Engineer: A phenylalanine sits amid the helices of this site, on an Hpt domain-containing protein from an unclassified Methylobacterium.

The target is: MPDRPSSEEVSLQAVEDHPIYDSDTLAELEVMFGRSHLMDLLSRLKVEIGSRLNGSASDRATLGHDAHTLLSVSGSLGFTDLSRRCFEIERACLRGEDLAAPLHAARMAAAGAIRAITDLETQG

The starting nanobody is: QVQLQESGGGLVQAGGSLRLSCAASGSISSINARGWYRQAPGKEREFVAGILNGLATVYADSVKGRFTISRDNDTVYLQMNSLKPEDTAVYYCAALQLSRGGGPDPKAYWGQGTQVTVSS

Predicted structure:
């Protein structure tokens, strides 16, 4: 197979509306707070993901509370996919619904968010 | 449309305190971030403190430990303690409004400013 991945990879990477984060939101936060403070906020989001979502099994009440916190922090930083998945966990917790699918989706979104933040930290 | 109104500025002795308020009205449901900036005569406007939805706070190094930003409903406050003459400036509150769903460019709104003067 010819090396098409570099062309398609560049095209995908050039899309500023990547579903993991909203680049317009991050650009405006950088203007408002400065790059150094924005990077600190992104680093704090990685810590929050680790402590609230990727830890050991949690009871339903604790998980619901942690999901609500992550929903708010990630949404404020433009990580709309992770925020949405955290909303789904919180809703499932409140309604007594099965958690397996919402947790899996949130952990996938979280892995993507951590990777994106790490990349943003190294760009400059 | 978002309107911001600052209040609480004034004259204070060095070492004193002031509390600034910024009331927001209008189409405020999509405000993502609120903050304070200041501008001294002959200088560029500089960031002082900010607060995001989700209650994360950010401070300029020059004010850390002395200033506290907080929010109560539609009003954002800046508590300024241990004031120094170099804190003398016009203080502006700001709000960043994002379009829902990644639409048009975000908008920044500014208040008219409130004078803070710190005398020796």
């Amino acid at each position: 197979m010819p090396d098409r991945p570099s062309s398609e990879e560049v095209s995908l990477q050039a899309v500023e509306d990547h579903p993991i984060y909203d680049s317009d939101t991050l650009a405006e936060l950088e203007v408002m707070f400065g790059r150094s403070h924005l990077m600190d906020l992104l680093s704090r989001l990685k810590v929050e993901i680790g402590s609230r979502l990727n830890g050991s099994a949690s009871d339903r009440a604790t998980l619901g509370h942690d999901a609500h916190t992550l929903l708010s922090v990630s949404g404020s930083l433009g990580f709309t996919d992770l925020s949405r998945r955290c909303f789904e966990i919180e809703r499932a917790c409140l309604r007594g619904e099965d958690l397996a699918a919402p947790l899996h989706a949130a952990r996938m979104a979280a892995a993507g968010a951590i990777r994106a933040i790490t990349d943003l930290e190294t760009q400059g | 449309q978002v309107q911001l109104q600052e209040s609480g500025g004034g004259l204070v002795q060095a070492g004193g305190s002031l509390r600034l308020s910024c009331a927001a009205s209008g189409s405020i449901s999509s405000i993502n971030a609120r903050g304070w900036y200041r501008q001294a005569p002959g200088k560029e406007r500089e960031f002082v403190a900010g607060i995001l939805n989700g209650l994360a706070t950010v401070y300029a190094d020059s004010v850390k430990g002395r200033f506290t930003i907080s929010r109560d409903n539609d009003t954002v406050y800046l508590q300024m303690n241990s004031l120094k003459p170099e804190d003398t400036a016009v203080y502006y509150c700001a709000a960043l409004q994002l379009s829902r769903g990644g639409g048009p460019d975000p908008k920044a709104y500014w208040g008219q400013g409130t004078q803070v003067t710190v005398s020796s």

Analyst: That is target Phe33, covered by binder Phe47, Leu52 and Val58. Numbering is sequential along each chain, not by an antibody scheme. All structures and binding effects here are computed, not measured.

Engineer: The first design combines L52Q and N53Y in CDR2 with G103P in CDR3. Leu52 rests against target Phe33, Leu41, Ser76 and Leu77, Asn53 grazes target Ser72 and Ser76, and Gly103 has no stable contact. Is it predicted to outperform the start?

Analyst: No, it underperforms badly, and no reliable pose emerges. Polar glutamine probably suits that greasy patch poorly, though the substitutions aren't separated.

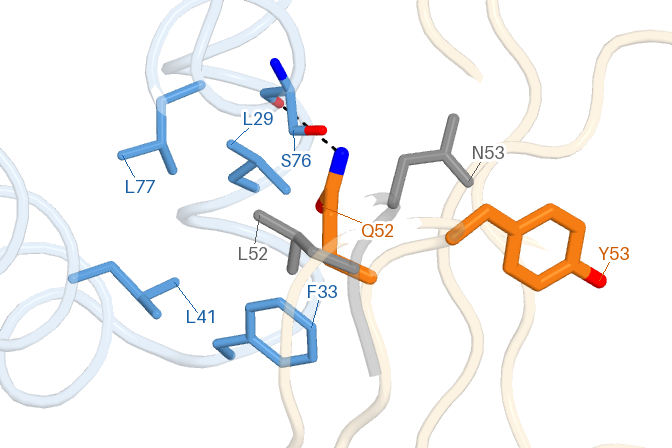
L52Q and N53Y, with old side chains gray, new ones orange, and target Leu29, Phe33, Leu41, Ser76 and Leu77 blue. Here and below, any dashes link polar atoms that lie close in one sampled model; the text goes by what most predictions agree on, which may be fewer bonds.

Engineer: Where does N53S alone, replacing that lightly touching asparagine, stand against the parent?

Analyst: Level in predicted binding, so the parent stays. Serine just brushes target Ser76, suggesting neither side chain contributes much.

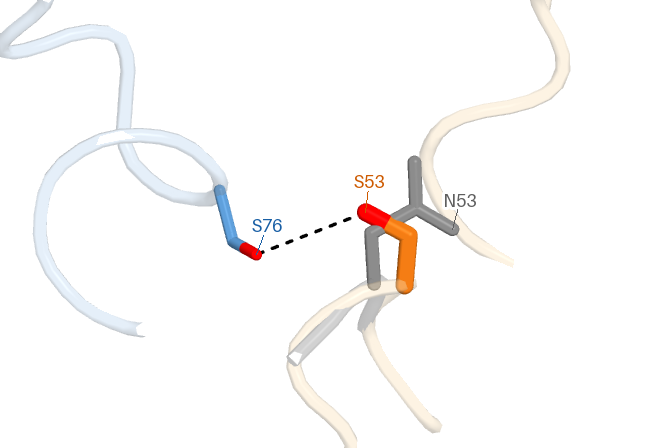
N53S near target Ser76, with the old binder overlaid on the new pose.

Engineer: A108T changes a CDR3 alanine with no lasting contact. Is it expected to hold on as well?

Analyst: Yes, and even better, so it becomes the parent. Threonine adds a hydroxyl and hydrogen-bonds to target Glu28, which likely explains the gain.

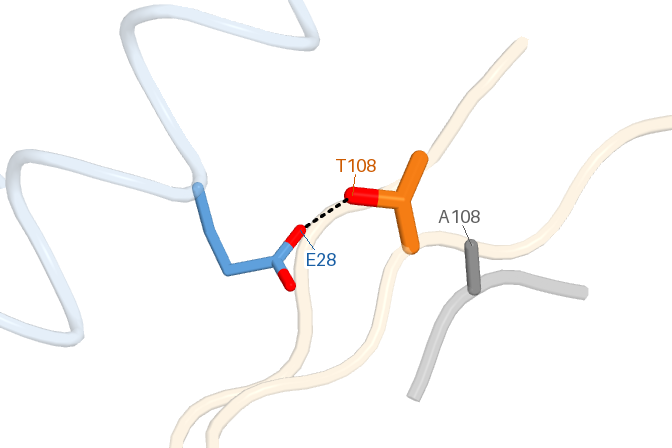
A108T beside target Glu28.

Engineer: Next are G54S in CDR2 and L98V in CDR3. Gly54 skims target Thr69, Ser72, Val73 and Ser76, while Leu98 leans on target Thr25. Is predicted binding better or worse?

Analyst: Far better, and both carry forward. Ser54 nestles against target Ser72 and Val73, and its backbone hydrogen-bonds to target Ser76. Val98 hardly reaches Thr25. Serine filling a gap is plausible, but neither substitution is isolated.

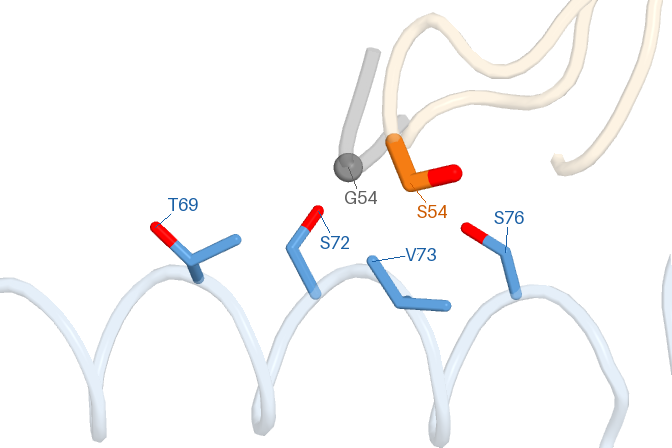
G54S with target Thr69, Ser72, Val73 and Ser76.

Engineer: Take N32A, T57I and R100E. Asn32 in CDR1 presses on target Ser76 and hydrogen-bonds to its backbone, Thr57's backbone bonds to target Arg44, and Arg100 has no steady partner. Does this outperform the parent in the model?

Analyst: No, it underperforms. Ala32 only grazes Ser76, Ile57 keeps the backbone bond, and Glu100 stays unengaged. Losing asparagine's amide is the likeliest cost.

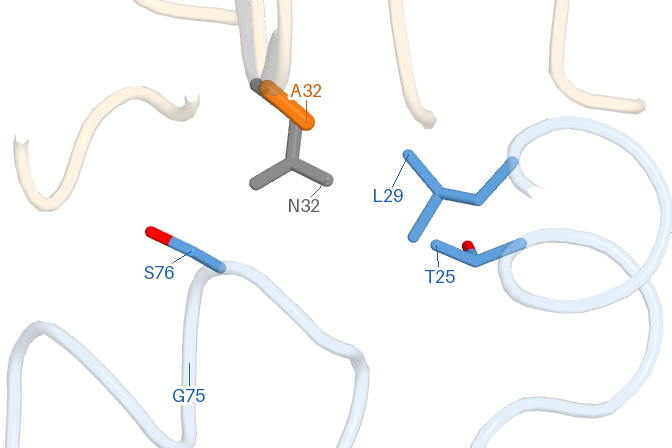
N32A with target Thr25, Leu29, Gly75 and Ser76.

Engineer: Where does L52P with D105E and P106S stand? Leu52 covers the hydrophobic patch. In CDR3, Asp105 lies near the like-charged target Asp24, and Pro106 touches target Asp24 and Glu28.

Analyst: Far behind, by prediction. Pro52 loses target Ser76 and Leu77, Ser106 keeps only Glu28, and Glu105 has no stable contact. Binder Ala33 replaces Val58 against target Phe33, and Asn53 gains a backbone bond to Ser76, so proline may be reshaping CDR2.

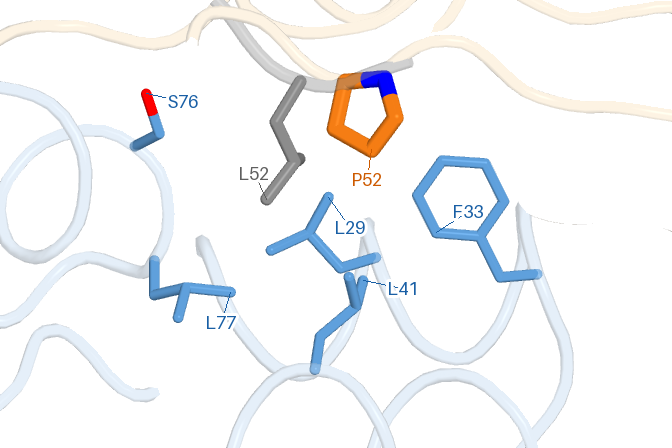
L52P with target Leu29, Phe33, Leu41, Ser76 and Leu77.

Engineer: R34M changes a CDR1 residue brushing target Met32 and Phe33, and D105G removes the charge near target Asp24. Is the design expected to hold on as well?

Analyst: Yes, about as well, and the parent stays. Met34 brushes the same residues and Gly105 makes no steady contact. Relieving that repulsion brings no evident benefit in this pairing.

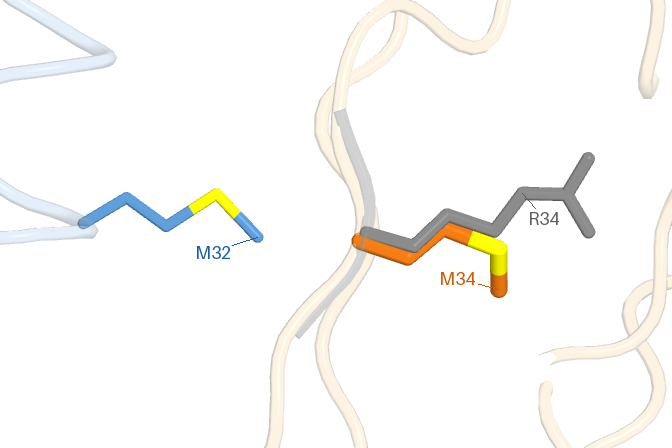
R34M beside target Met32.

Engineer: Consider I51P in CDR2, with A95G and S99H in CDR3. Ile51 grazes target Phe33, Ala95 grazes target Met32, and Ser99 has no regular partner. Better or worse?

Analyst: Much worse; predicted binding drops, with no dependable pose. Such faint contacts don't explain it. Proline and glycine might destabilize the strands supporting the loops.

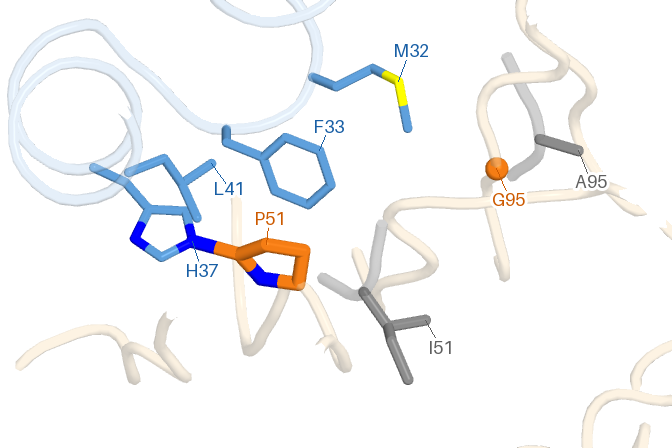
I51P and A95G with target Met32, Phe33, His37 and Leu41.

Engineer: L52N, N53L and Y59K alter the leucine on the hydrophobic patch, its lightly touching neighbor, and a tyrosine skimming target His37. Is this predicted to outperform the parent?

Analyst: No, it falls far short, and its placement is uncertain. As with glutamine, an amide at binder position 52 may be a poor match for nonpolar side chains, though the other substitutions could contribute.

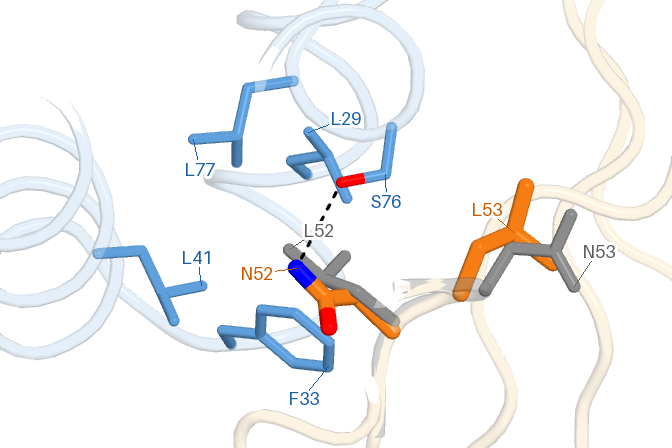
L52N and N53L with target Leu29, Phe33, Leu41, Ser76 and Leu77.

Engineer: Where does L52I alone stand? It swaps the leucine touching target Phe33, Leu41, Ser76 and Leu77 for its isomer.

Analyst: Far behind in predicted binding. Ile52 keeps only Phe33 and Leu77, and binder Ser54 loses its packing against target Ser72 and Val73. Branching nearer the backbone apparently spoils the fit despite similar hydrophobicity.

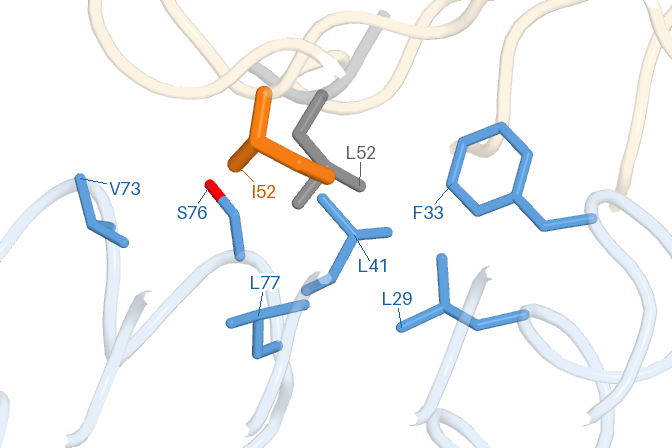
L52I with target Leu29, Phe33, Leu41, Val73, Ser76 and Leu77.

Engineer: With L52W alone, on that same patch, does the modelled design hold on as well?

Analyst: No, far less well, and no trustworthy pose results. The bulky indole probably cannot fit where leucine does.

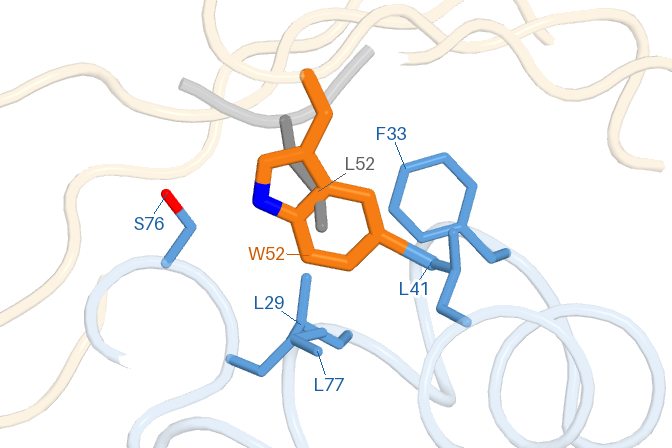
L52W with target Leu29, Phe33, Leu41, Ser76 and Leu77.

Engineer: Now S54P, T57V and P106Q. Ser54 engages target Ser72, Val73 and Ser76, Thr57 bonds to target Arg44, and Pro106 meets target Asp24 and Glu28. Better or worse?

Analyst: Predicted binding is much worse. Pro54 disengages, Val57 keeps the backbone bond, and Gln106 retains only Glu28. Binder Ala33 and Asn53 gain contacts, but Asn32 loses its bond to target Ser76 and Leu52 leaves target Leu41. Proline, rigid and lacking a backbone NH, may distort CDR2.

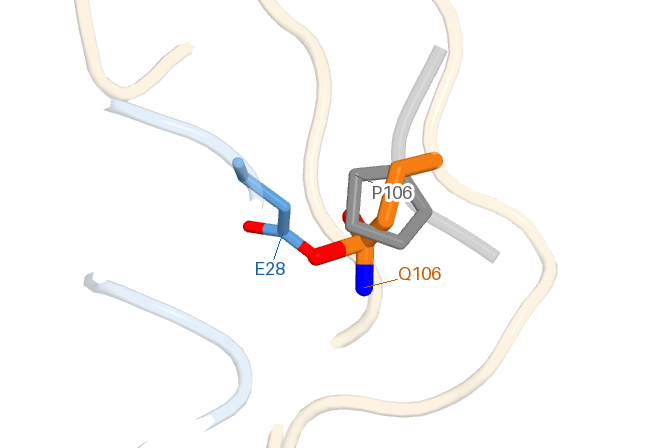
P106Q near target Glu28, with the old binder overlaid on the new pose.

Engineer: S54D, T57S and Y59L change that same serine and threonine, plus the tyrosine skimming target His37. Is this expected to outperform the parent?

Analyst: No, it underperforms greatly. Asp54 has no stable contact, Ser57 only grazes target Arg44, and Leu59 still skims His37. Binder Leu52 and Val58 lose target Phe33, although Ala33, Asn53 and Leu55 gain contacts. A carboxylate may be costly to bury where serine fits.

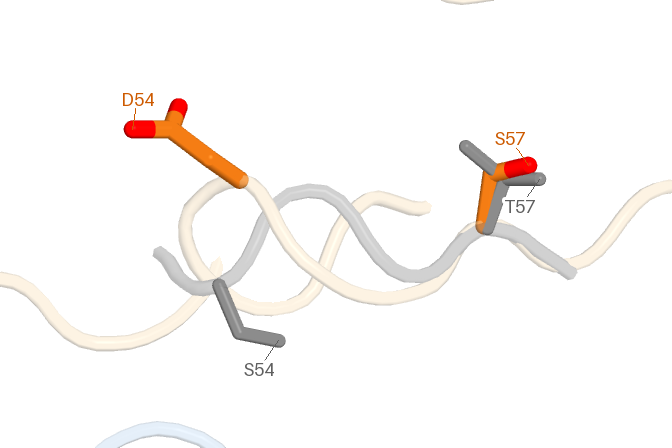
S54D and T57S, with the old binder overlaid on the new pose and no target residue close enough to draw.

Engineer: Where do Q97D, G101R and P106L together stand? Of these CDR3 residues, only Pro106 steadily touches the target, at Asp24 and Glu28.

Analyst: Ahead in predicted binding, so all three carry forward. Leu106 lies across target Asp24, Thr25 and Glu28. Asp97 and Arg101 have no steady contacts, but the unchanged binder Arg100 now forms salt bridges with target Asp22 and Asp24. Broader packing and a repositioned loop could both help; no single substitution can be credited.

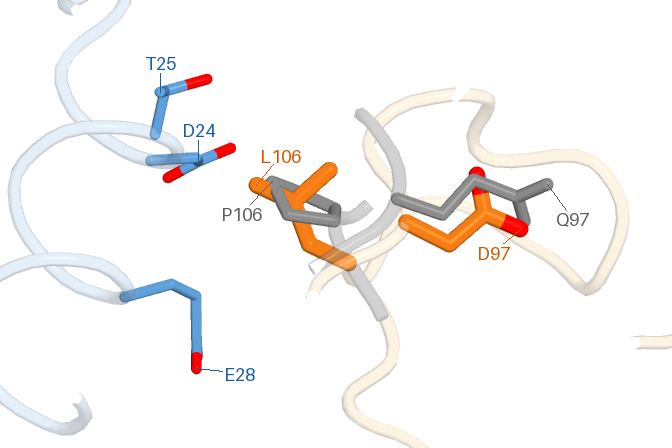
P106L and Q97D with target Asp24, Thr25 and Glu28.

Engineer: G35D replaces a CDR1 glycine grazing target Met32, while L106P reverts the leucine on target Asp24, Thr25 and Glu28. Is it predicted to hold on as well?

Analyst: No, far less well, with no reliable pose. Earlier parents dock with Pro106, so suspicion falls on aspartate bringing bulk and charge beside the methionine.

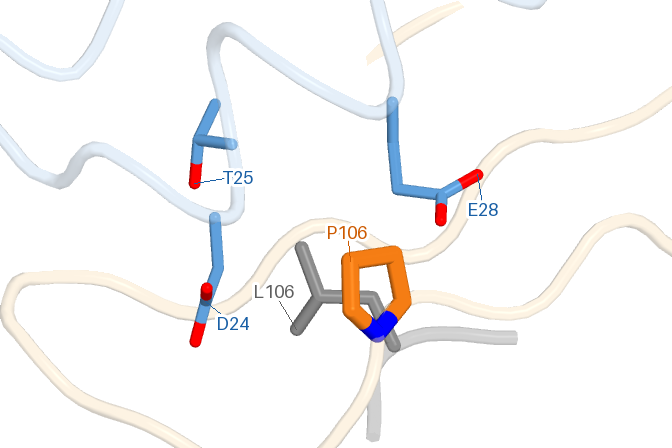
L106P with target Asp24, Thr25 and Glu28, the variant overlaid on the earlier design's pose.

Engineer: Which design is best overall?

Analyst: The one carrying G54S, Q97D, L98V, G101R, P106L and A108T, predicted to bind far better than the start, with a confidently modelled interface.

Its sequence is: QVQLQESGGGLVQAGGSLRLSCAASGSISSINARGWYRQAPGKEREFVAGILNSLATVYADSVKGRFTISRDNDTVYLQMNSLKPEDTAVYYCAALDVSRRGGPDLKTYWGQGTQVTVSS

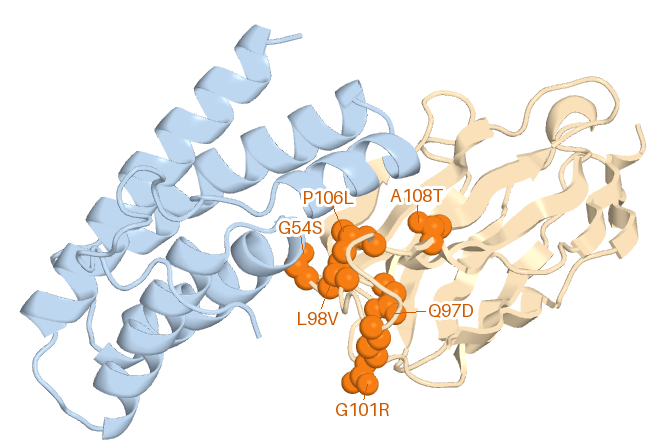
The final complex, with the target pale blue, the binder pale orange and side chains that differ from the start as orange spheres.

Engineer: What does this target want from a binder?

Analyst: The predictions favor leucine at binder position 52, against target Leu29, Phe33, Leu41, Ser76 and Leu77. Hydrophobic Phe47 and Val58 help cover Phe33, while binder Tyr37 holds target Met32 and Leu96 meets target Glu28 and Leu29. Around target Ser76, they favor Asn32's amide and a small, neutral Ser54. Binder positions 57 and 59 bond through their backbones to target Arg44 and His37.

Along the target's acidic stretch, they favor a positive Arg100 and Leu106's broad packing. Threonine at 108 helps when introduced, though its hydrogen bond is not among the final contacts. They disfavor isoleucine or tryptophan at 52 and, on evidence from combined substitutions only, amides at 52, proline at 51, 52 or 54, and aspartate at 35 or 54.